# Reading the interface between a minibinder and a SUKH-4 immunity protein

The target, a Streptomyces SUKH-4 immunity protein or possibly one domain of it: MLIRITPRQVVDSFGLTCVTYFPRSTGSHMRSEVAHFLSDVGLPESSFFSCRFDLEDESLERIDGRPTLKTAFEADGAECPPESEGWEILGVFNYATIAIDPSDGRIFSFPEGEENYTAMNADLSSFVHSFIVLEQGKSEYKGLPVDEGGERARVVEHARQQISEVDETPFADEDSEWSRLFEEIGFGMWG

The starting binder, 83 residues long: SERLEYIERELERTLKILEKLGKMLEKAIERYEDLLEGGKRPRENKKKQLKQSAEYIEKLIISIERNERRVEEYERERERERQ

This is the structural model for those sequences.
């Protein structure tokens, strides 16, 4: 893991009711470190990310094993990229399905209506760290003017640097969900 | 004047933001309509995805309205500076 994230850090940042823990599933091919992170640290619910629907709503049937991208693409009548067929779904970031490669823990996004997918984070620790940094920055940028070179721009750039010093993946591609989100924050779209 | 140059730069930047937001809104509406129609099988998370898509569209509309007001304000300031 690129950075140490404790269960306490996530709960303190988002509140216990906003953290989803992934149960260990029979038949999962995830490395033990990845499965342990998902079950013990969890993933935060936020304005930008929602965990898998079947984990949040007790009225729905629990999916046996972890749903793969192949299953989701076939349900939509779409062709799944061959290298990603075994990747497992974590949730939804805006329009994008978020998946993890179970063999190495890399995080990818599959935006609705787009043919290509992009890397988001090198691992789960970076993924959660990025949400923590963003949550901390939220109180600083909301309400600030969007003038070029103003205080909002400096807050946004500082948060980008905090994330990038842990993991270069989030902002390596201008089309990544993190890159798009930070541009939207710069426009004042999220307050 | 230096003030007039600032106003014109901010006006140009705001108009470029509006153009980008407009394209983003067109794309977001198209994606929402695709979610409503679906493929042969509905997505298991369809209800949640529709809600998130609608909320995103609302934020785009609000941002567009705010930037339209900023354009009007800069246009009035430019007129005052020209007098």
């Amino acid at each position: 893991m690129l950075i140490r994230i404790t269960p306490r850090q996530v709960v303190d940042s988002f509140g216990l009711t906003c953290v989803t823990y992934f149960p260990r599933s029979t038949g999962s091919h995830m490395r033990s470190e990845v499965a342990h992170f998902l079950s013990d640290v969890g993933l935060p619910e936020s304005s930008f990310f929602s965990c898998r629907f079947d984990l949040e709503d007790e009225s729905l049937e629990r999916i046996d094993g972890r749903p793969t991208l192949k299953t989701a693409f076939e349900a939509d009548g779409a062709e799944c990229p061959p290298e990603s067929e075994g990747w497992e779904i974590l949730g939804v970031f805006n329009y994008a399905t978020i998946a993890i490669d179970p063999s190495d823990g890399r995080i990818f996004s599959f935006p609705e209506g787009e043919e290509n997918y992009t890397a988001m984070n090198a691992d789960l620790s970076s993924f959660v760290h990025s949400f923590i940094v963003l949550e901390q920055g939220k109180s600083e940028y909301k309400g600030l003017p969007v003038d070029e070179g103003g205080e909002r721009a400096r807050v946004v750039e500082h948060a980008r640097q905090q994330i990038s010093e842990v993991d270069e993946t989030p902002f390596a591609d201008e089309d990544s969900e993190w890159s798009r989100l930070f541009e939207e924050i710069g426009f004042g779209m999220w307050g | 004047s230096e003030r007039l140059e600032y106003i014109e730069r901010e006006l140009e930047r705001t108009l470029k933001i509006l153009e980008k937001l407009g394209k983003m809104l067109e794309k977001a509406i198209e994606r929402y309509e695709d979610l409503l129609e679906g493929g042969k099988r509905p997505r298991e998370n369809k209800k949640k995805q529709l809600k998130q898509s609608a909320e995103y569209i609302e934020k785009l509309i609000i941002s567009i309205e705010r930037n339209e007001r900023r354009v009007e304000e800069y246009e009035r300031e430019r007129e005052r500076e020209r007098q």

The target site offers two largely hydrophobic patches, one around F53 and V92 and another around F187, M189 and W190. Its loops also carry the acidic E112, E114, D147 and E148. The binder meets it with two helices and their connecting loop.

Every structure and every effect on binding described here comes from computation rather than experiment. Substitutions are always in the binder, and each variant is compared with the parent, the best design so far.

## E to R at position 10, A to M at position 28

Q: Would we regret ordering this pair?

A: Probably; predicted binding gets far worse. In the parent's first helix, E10 lies near the target's like-charged D147 and E148, and A28 has no steady contact. Arginine looks complementary, but the variant cannot be docked reliably, so contacts leave the loss unexplained.

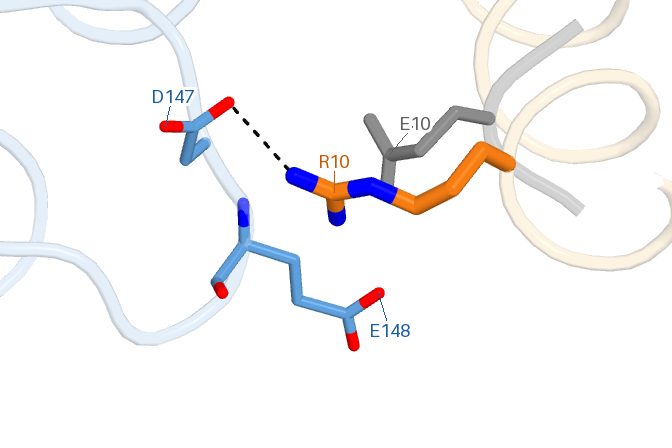
E to R at position 10 near target D147 and E148, with the old side chain gray, the new one orange and target residues blue. Each close-up shows one of several predicted models, with close polar atoms joined by dashes; the discussion ignores those that don't recur across predictions.

## Y to N at position 74

Q: What does Y to N at position 74 mean for binding?

A: Essentially unaltered binding is predicted. Binder Y74, on the second helix, only grazes target D147, and asparagine finds no steady partner. There seems to be little to lose here. The parent stays.

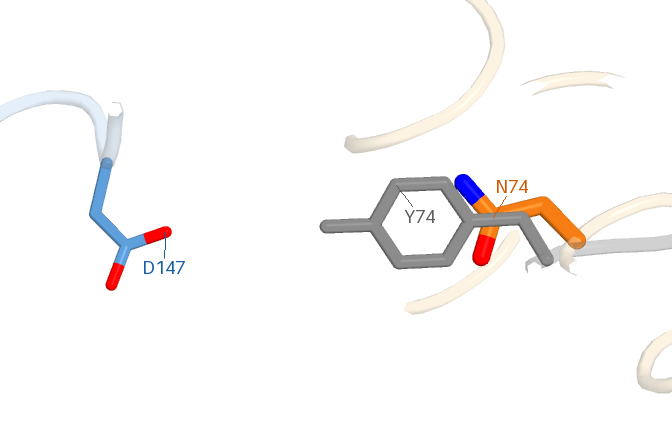
Y to N at position 74, beside target D147.

## E to R at position 10

Q: Claim: E to R at position 10, alone, beats the parent. Agree or disagree?

A: Disagree; it is predicted to bind worse. Removing the apparent repulsion with target D147 and E148 again leaves no trustworthy pose to interpret. The loss is smaller than with the earlier pair, suggesting that the methionine adds harm there.

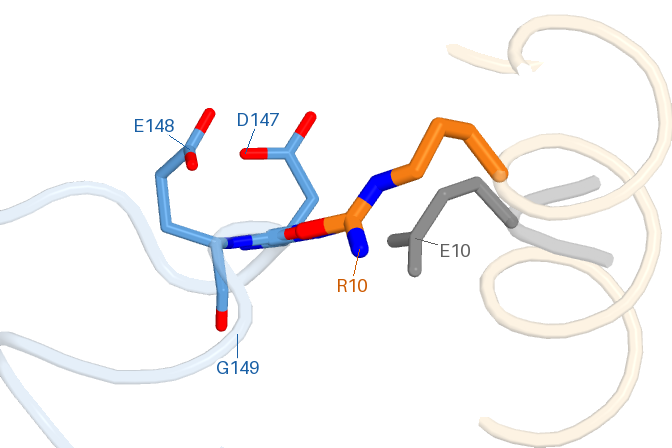
E to R at position 10, with target D147, E148 and G149.

## S to D at position 63

Q: Does S to D at position 63 cost us anything?

A: Yes, predicted binding falls. Both side chains rest against target M189 from the second helix. The likely penalty is holding a charge against a hydrophobic surface, which a small neutral serine avoids.

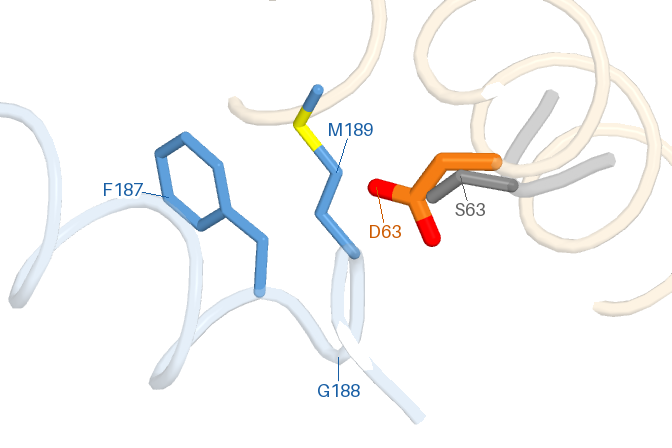
S to D at position 63, with target F187, G188 and M189.

## Y to I at position 56

Q: Is Y to I at position 56 an order we would regret?

A: Probably; modelled binding gets far worse. From the second helix, binder Y56 nestles against target Y95, E184, M189 and W190 and hydrogen-bonds to E184. The variant has no dependable pose, plausibly because isoleucine lacks both the broad ring and the hydroxyl.

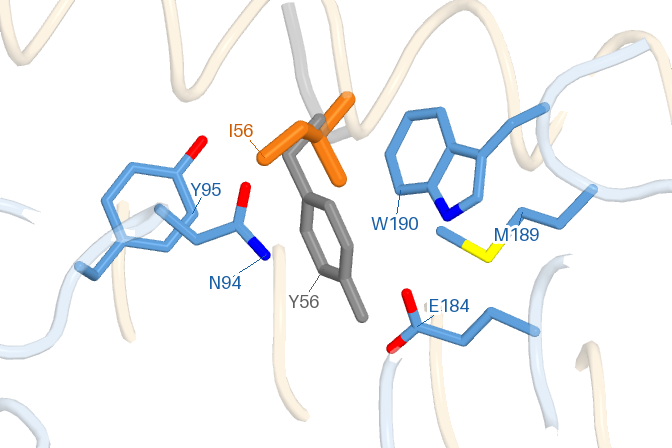
Y to I at position 56, among target Y95, E184, M189 and W190.

## K to Q at position 27

Q: How would you sum up K to Q at position 27?

A: Little change in predicted binding. Binder K27, on the first helix, forms a salt bridge with target E114 but also sits near target R180. Glutamine gives up both attraction and repulsion, which may cancel. The parent stays.

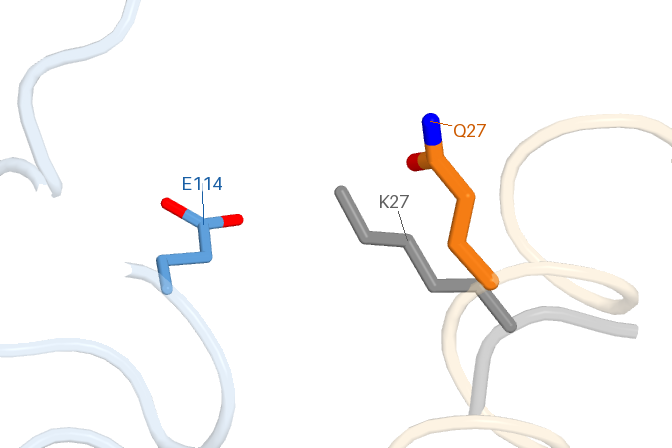
K to Q at position 27, beside target E114.

## R to H at position 31, R to N at position 43, R to Y at position 70

Q: Suppose someone says this variant outbinds the parent. Do you agree?

A: Disagree; computed binding is worse. Binder R31 and R70 form salt bridges with target E114 and D147 respectively, while the binder's loop residue R43 brushes target D76. Losing those bridges may matter, but the pose is uncertain and no substitution is isolated.

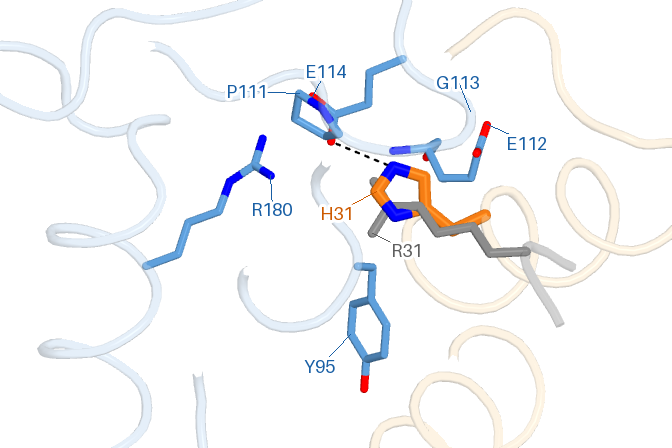
R to H at position 31, with target Y95, E112, E114 and R180.

## R to I at position 13, R to Y at position 43, Q to W at position 49

Q: Do these substitutions cost any binding?

A: Yes, the prediction is weaker. Binder R13 hydrogen-bonds to the backbone of target V146, binder R43 skims target D76, and binder Q49 lies against target V92. Isoleucine's side chain cannot make that bond, and tryptophan may crowd, though without a reliable pose both remain guesses.

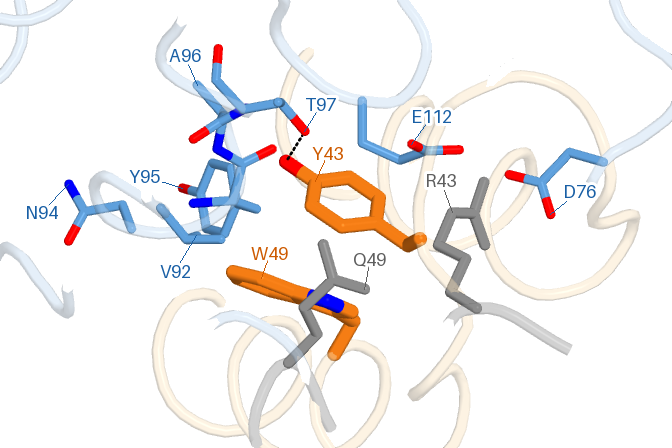
R to Y at position 43 and Q to W at position 49, with target D76, V92 and Y95.

## R to K at position 13, I to Y at position 17, R to L at position 41

Q: Would we be sorry to have ordered this one?

A: Probably; expected binding drops. Lysine may not reproduce binder R13's hold on the target's acidic loop, and tyrosine may be too bulky where binder I17 meets target F187. Binder R41 hardly reaches target D76. With the variant's placement unresolved, the cause stays open.

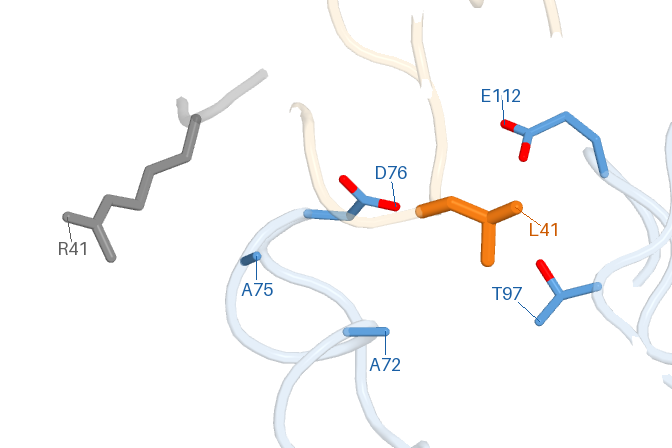
R to L at position 41, laid onto the parent's pose, near target A72, A75 and D76.

## N to D at position 45, L to F at position 60

Q: What is the consequence of this pair?

A: Reduced binding is predicted. The binder's loop residue N45 touches target F53, and binder L60 touches target M189. A new charge beside a ring or extra bulk beside methionine could hurt, but there is no settled pose to distinguish them.

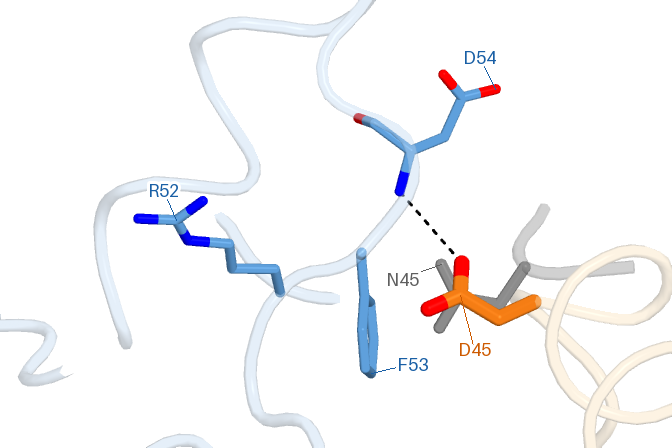
N to D at position 45, with target R52, F53 and D54.

## K to T at position 48, K to F at position 59

Q: Claim: replacing these lysines makes a better binder. Agree or disagree?

A: Disagree; it is predicted to bind far worse. Binder K48 lies along target F53 and pairs with target E56, while binder K59 covers target M189 and W190. Short threonine and rigid phenylalanine may fit poorly in place of long, flexible chains, although the variant cannot be placed with confidence.

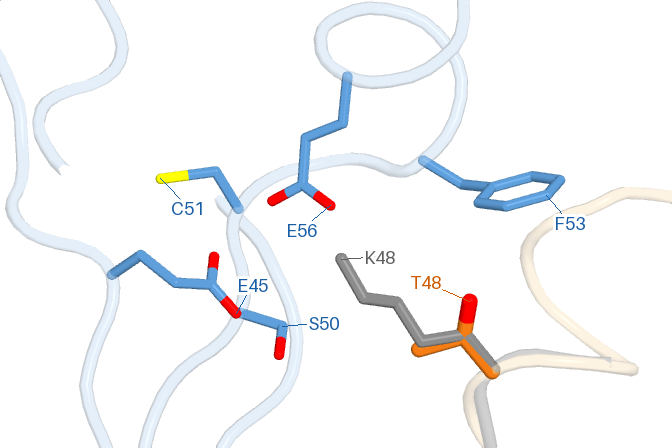
K to T at position 48, laid onto the parent's pose, with target S50, F53 and E56.

## E to Y at position 44, K to L at position 48

Q: Do we pay anything for this pair?

A: No, it gains predicted binding and becomes the parent. The binder's loop residue E44 only brushes target F53, whereas tyrosine spreads across target F53, P67, I89, G91 and V92. Leucine gives up the salt bridge to target E56 and meets target S50. The binder shifts, bringing its R41 to target E112 and E114. Covering the hydrophobic patch plausibly helps, but neither substitution is tested alone.

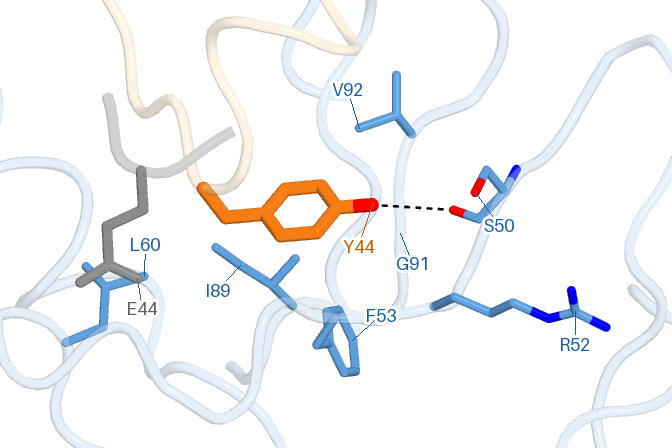
E to Y at position 44, the old binder laid onto the new pose, with target F53, I89 and V92.

## Y to K at position 6, Y to V at position 56, R to L at position 70

Q: Would ordering this trio bring regret?

A: Probably; predicted binding falls sharply. Binder Y6 and R70 have only glancing contacts to lose in this parent. Valine at 56 keeps target W190 but loses target Y95, M189 and the E184 hydrogen bond. Given the isoleucine result, that is the likeliest cause.

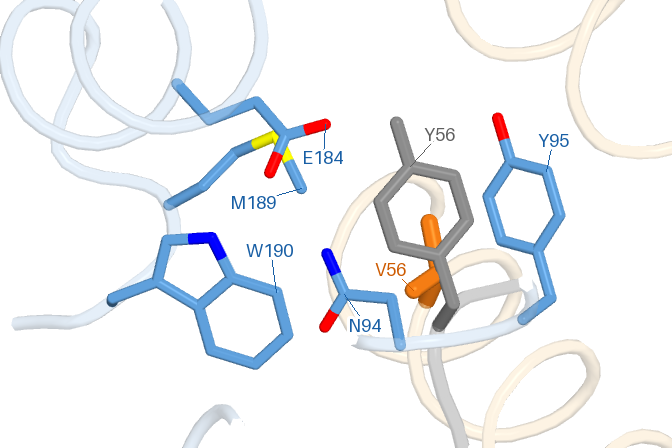
Y to V at position 56, among target Y95, E184, M189 and W190.

## Q to I at position 52

Q: In brief, what does Q to I at position 52 do?

A: Computed binding stays about level. Either side chain leans on target N94 from the second helix, so a polar tip appears dispensable in this parent. The substitution is not kept.

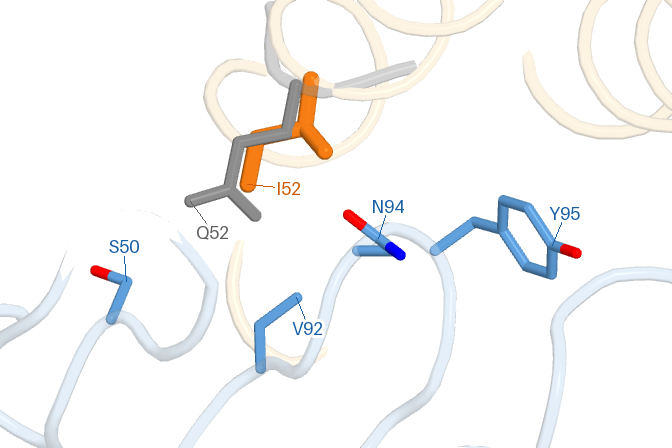
Q to I at position 52, with target S50, V92, N94 and Y95.

## R to Y at position 13

Q: Claim: R to Y at position 13 improves on the parent. Agree or disagree?

A: Agree, it is predicted to bind better, and it is carried forward. Tyrosine loses arginine's hydrogen bond to target V146 but still lies against target D147 and E148. Binder R70 now bonds to the backbone of target V146, and binder E10 to that of target E148. The ring may help its neighbours settle against this loop.

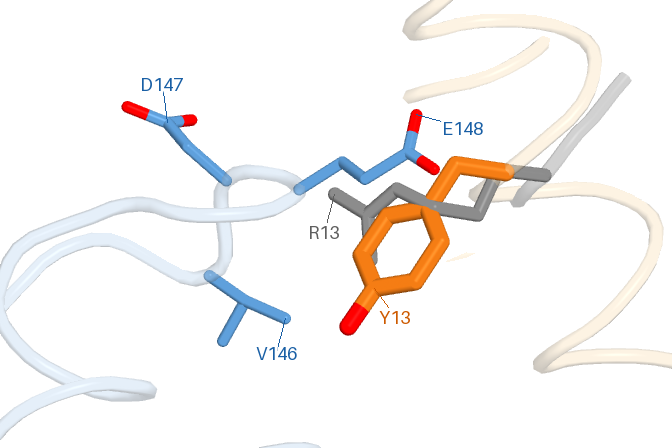
R to Y at position 13, with target V146, D147 and E148.

## L to M at position 35, R to I at position 41, K to A at position 59

Q: Is any binding sacrificed here?

A: No, modelled binding improves, making this the parent. Position 35 loses target E112, and position 41 trades packing and backbone hydrogen bonds around target E114 for a faint touch on target A75 and D76. Alanine keeps lysine's contacts with target M189 and W190. The pose shifts, with binder L21 reaching target M189 and binder R43 reaching target F73. A smaller residue at 59 may allow closer seating, but the credit belongs to the set.

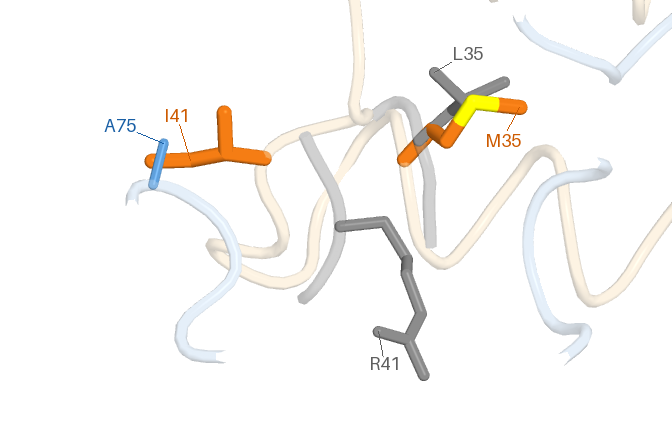
R to I at position 41 and L to M at position 35, the old binder laid onto the new pose, with target A75.

## R to E at position 31

Q: What follows from R to E at position 31?

A: Roughly unchanged binding is predicted, so the parent stays. Both side chains contact target Y95 and E112 from the first helix. Glutamate adds a hydrogen bond to that Y95 but approaches the like-charged target E114, perhaps offsetting the benefit.

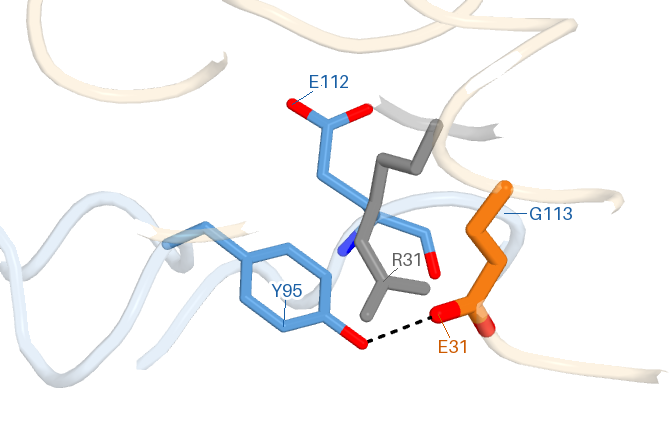
R to E at position 31, with target Y95, E112 and G113.

## What the target wants

The best design carries Y13, M35, I41, Y44, L48 and A59, and is predicted to bind far better than the start.

Its sequence: SERLEYIERELEYTLKILEKLGKMLEKAIERYEDMLEGGKIPRYNKKLQLKQSAEYIEALIISIERNERRVEEYERERERERQ

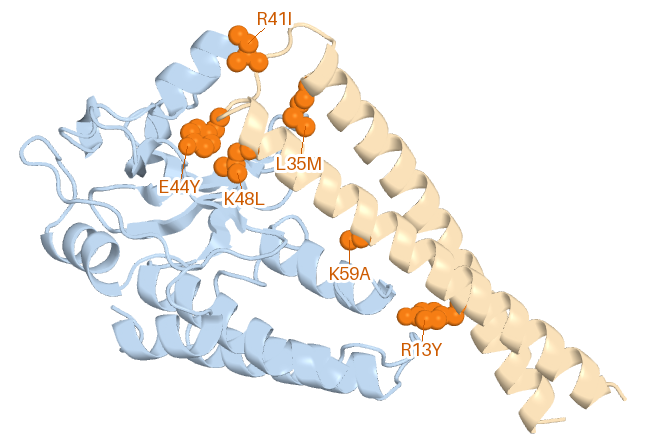
The final complex, target pale blue and binder pale orange, with side chains that differ from the start as orange spheres.

The predictions most clearly favor tyrosine at binder position 56, with its ring against target Y95, M189 and W190 and a hydrogen bond to target E184. Nearby, the binder's aliphatic I17, L21, M24 and L60 cover target F187 and M189. At the target's D147 and E148 loop, they prefer binder Y13 and E10 to arginine, despite the opposite charge arginine offers.

They also favor an aromatic Y44 with a hydrophobic L48 over the target's F53 and V92 patch, and a small A59 together with M35 and I41, though these binder residues are supported only as groups. Binder positions 27, 31, 52 and 74 each tolerate the single substitution tried.

The predictions argue against branched aliphatic residues at 56, aspartate at 63, and adding positive charge simply because the target is acidic nearby.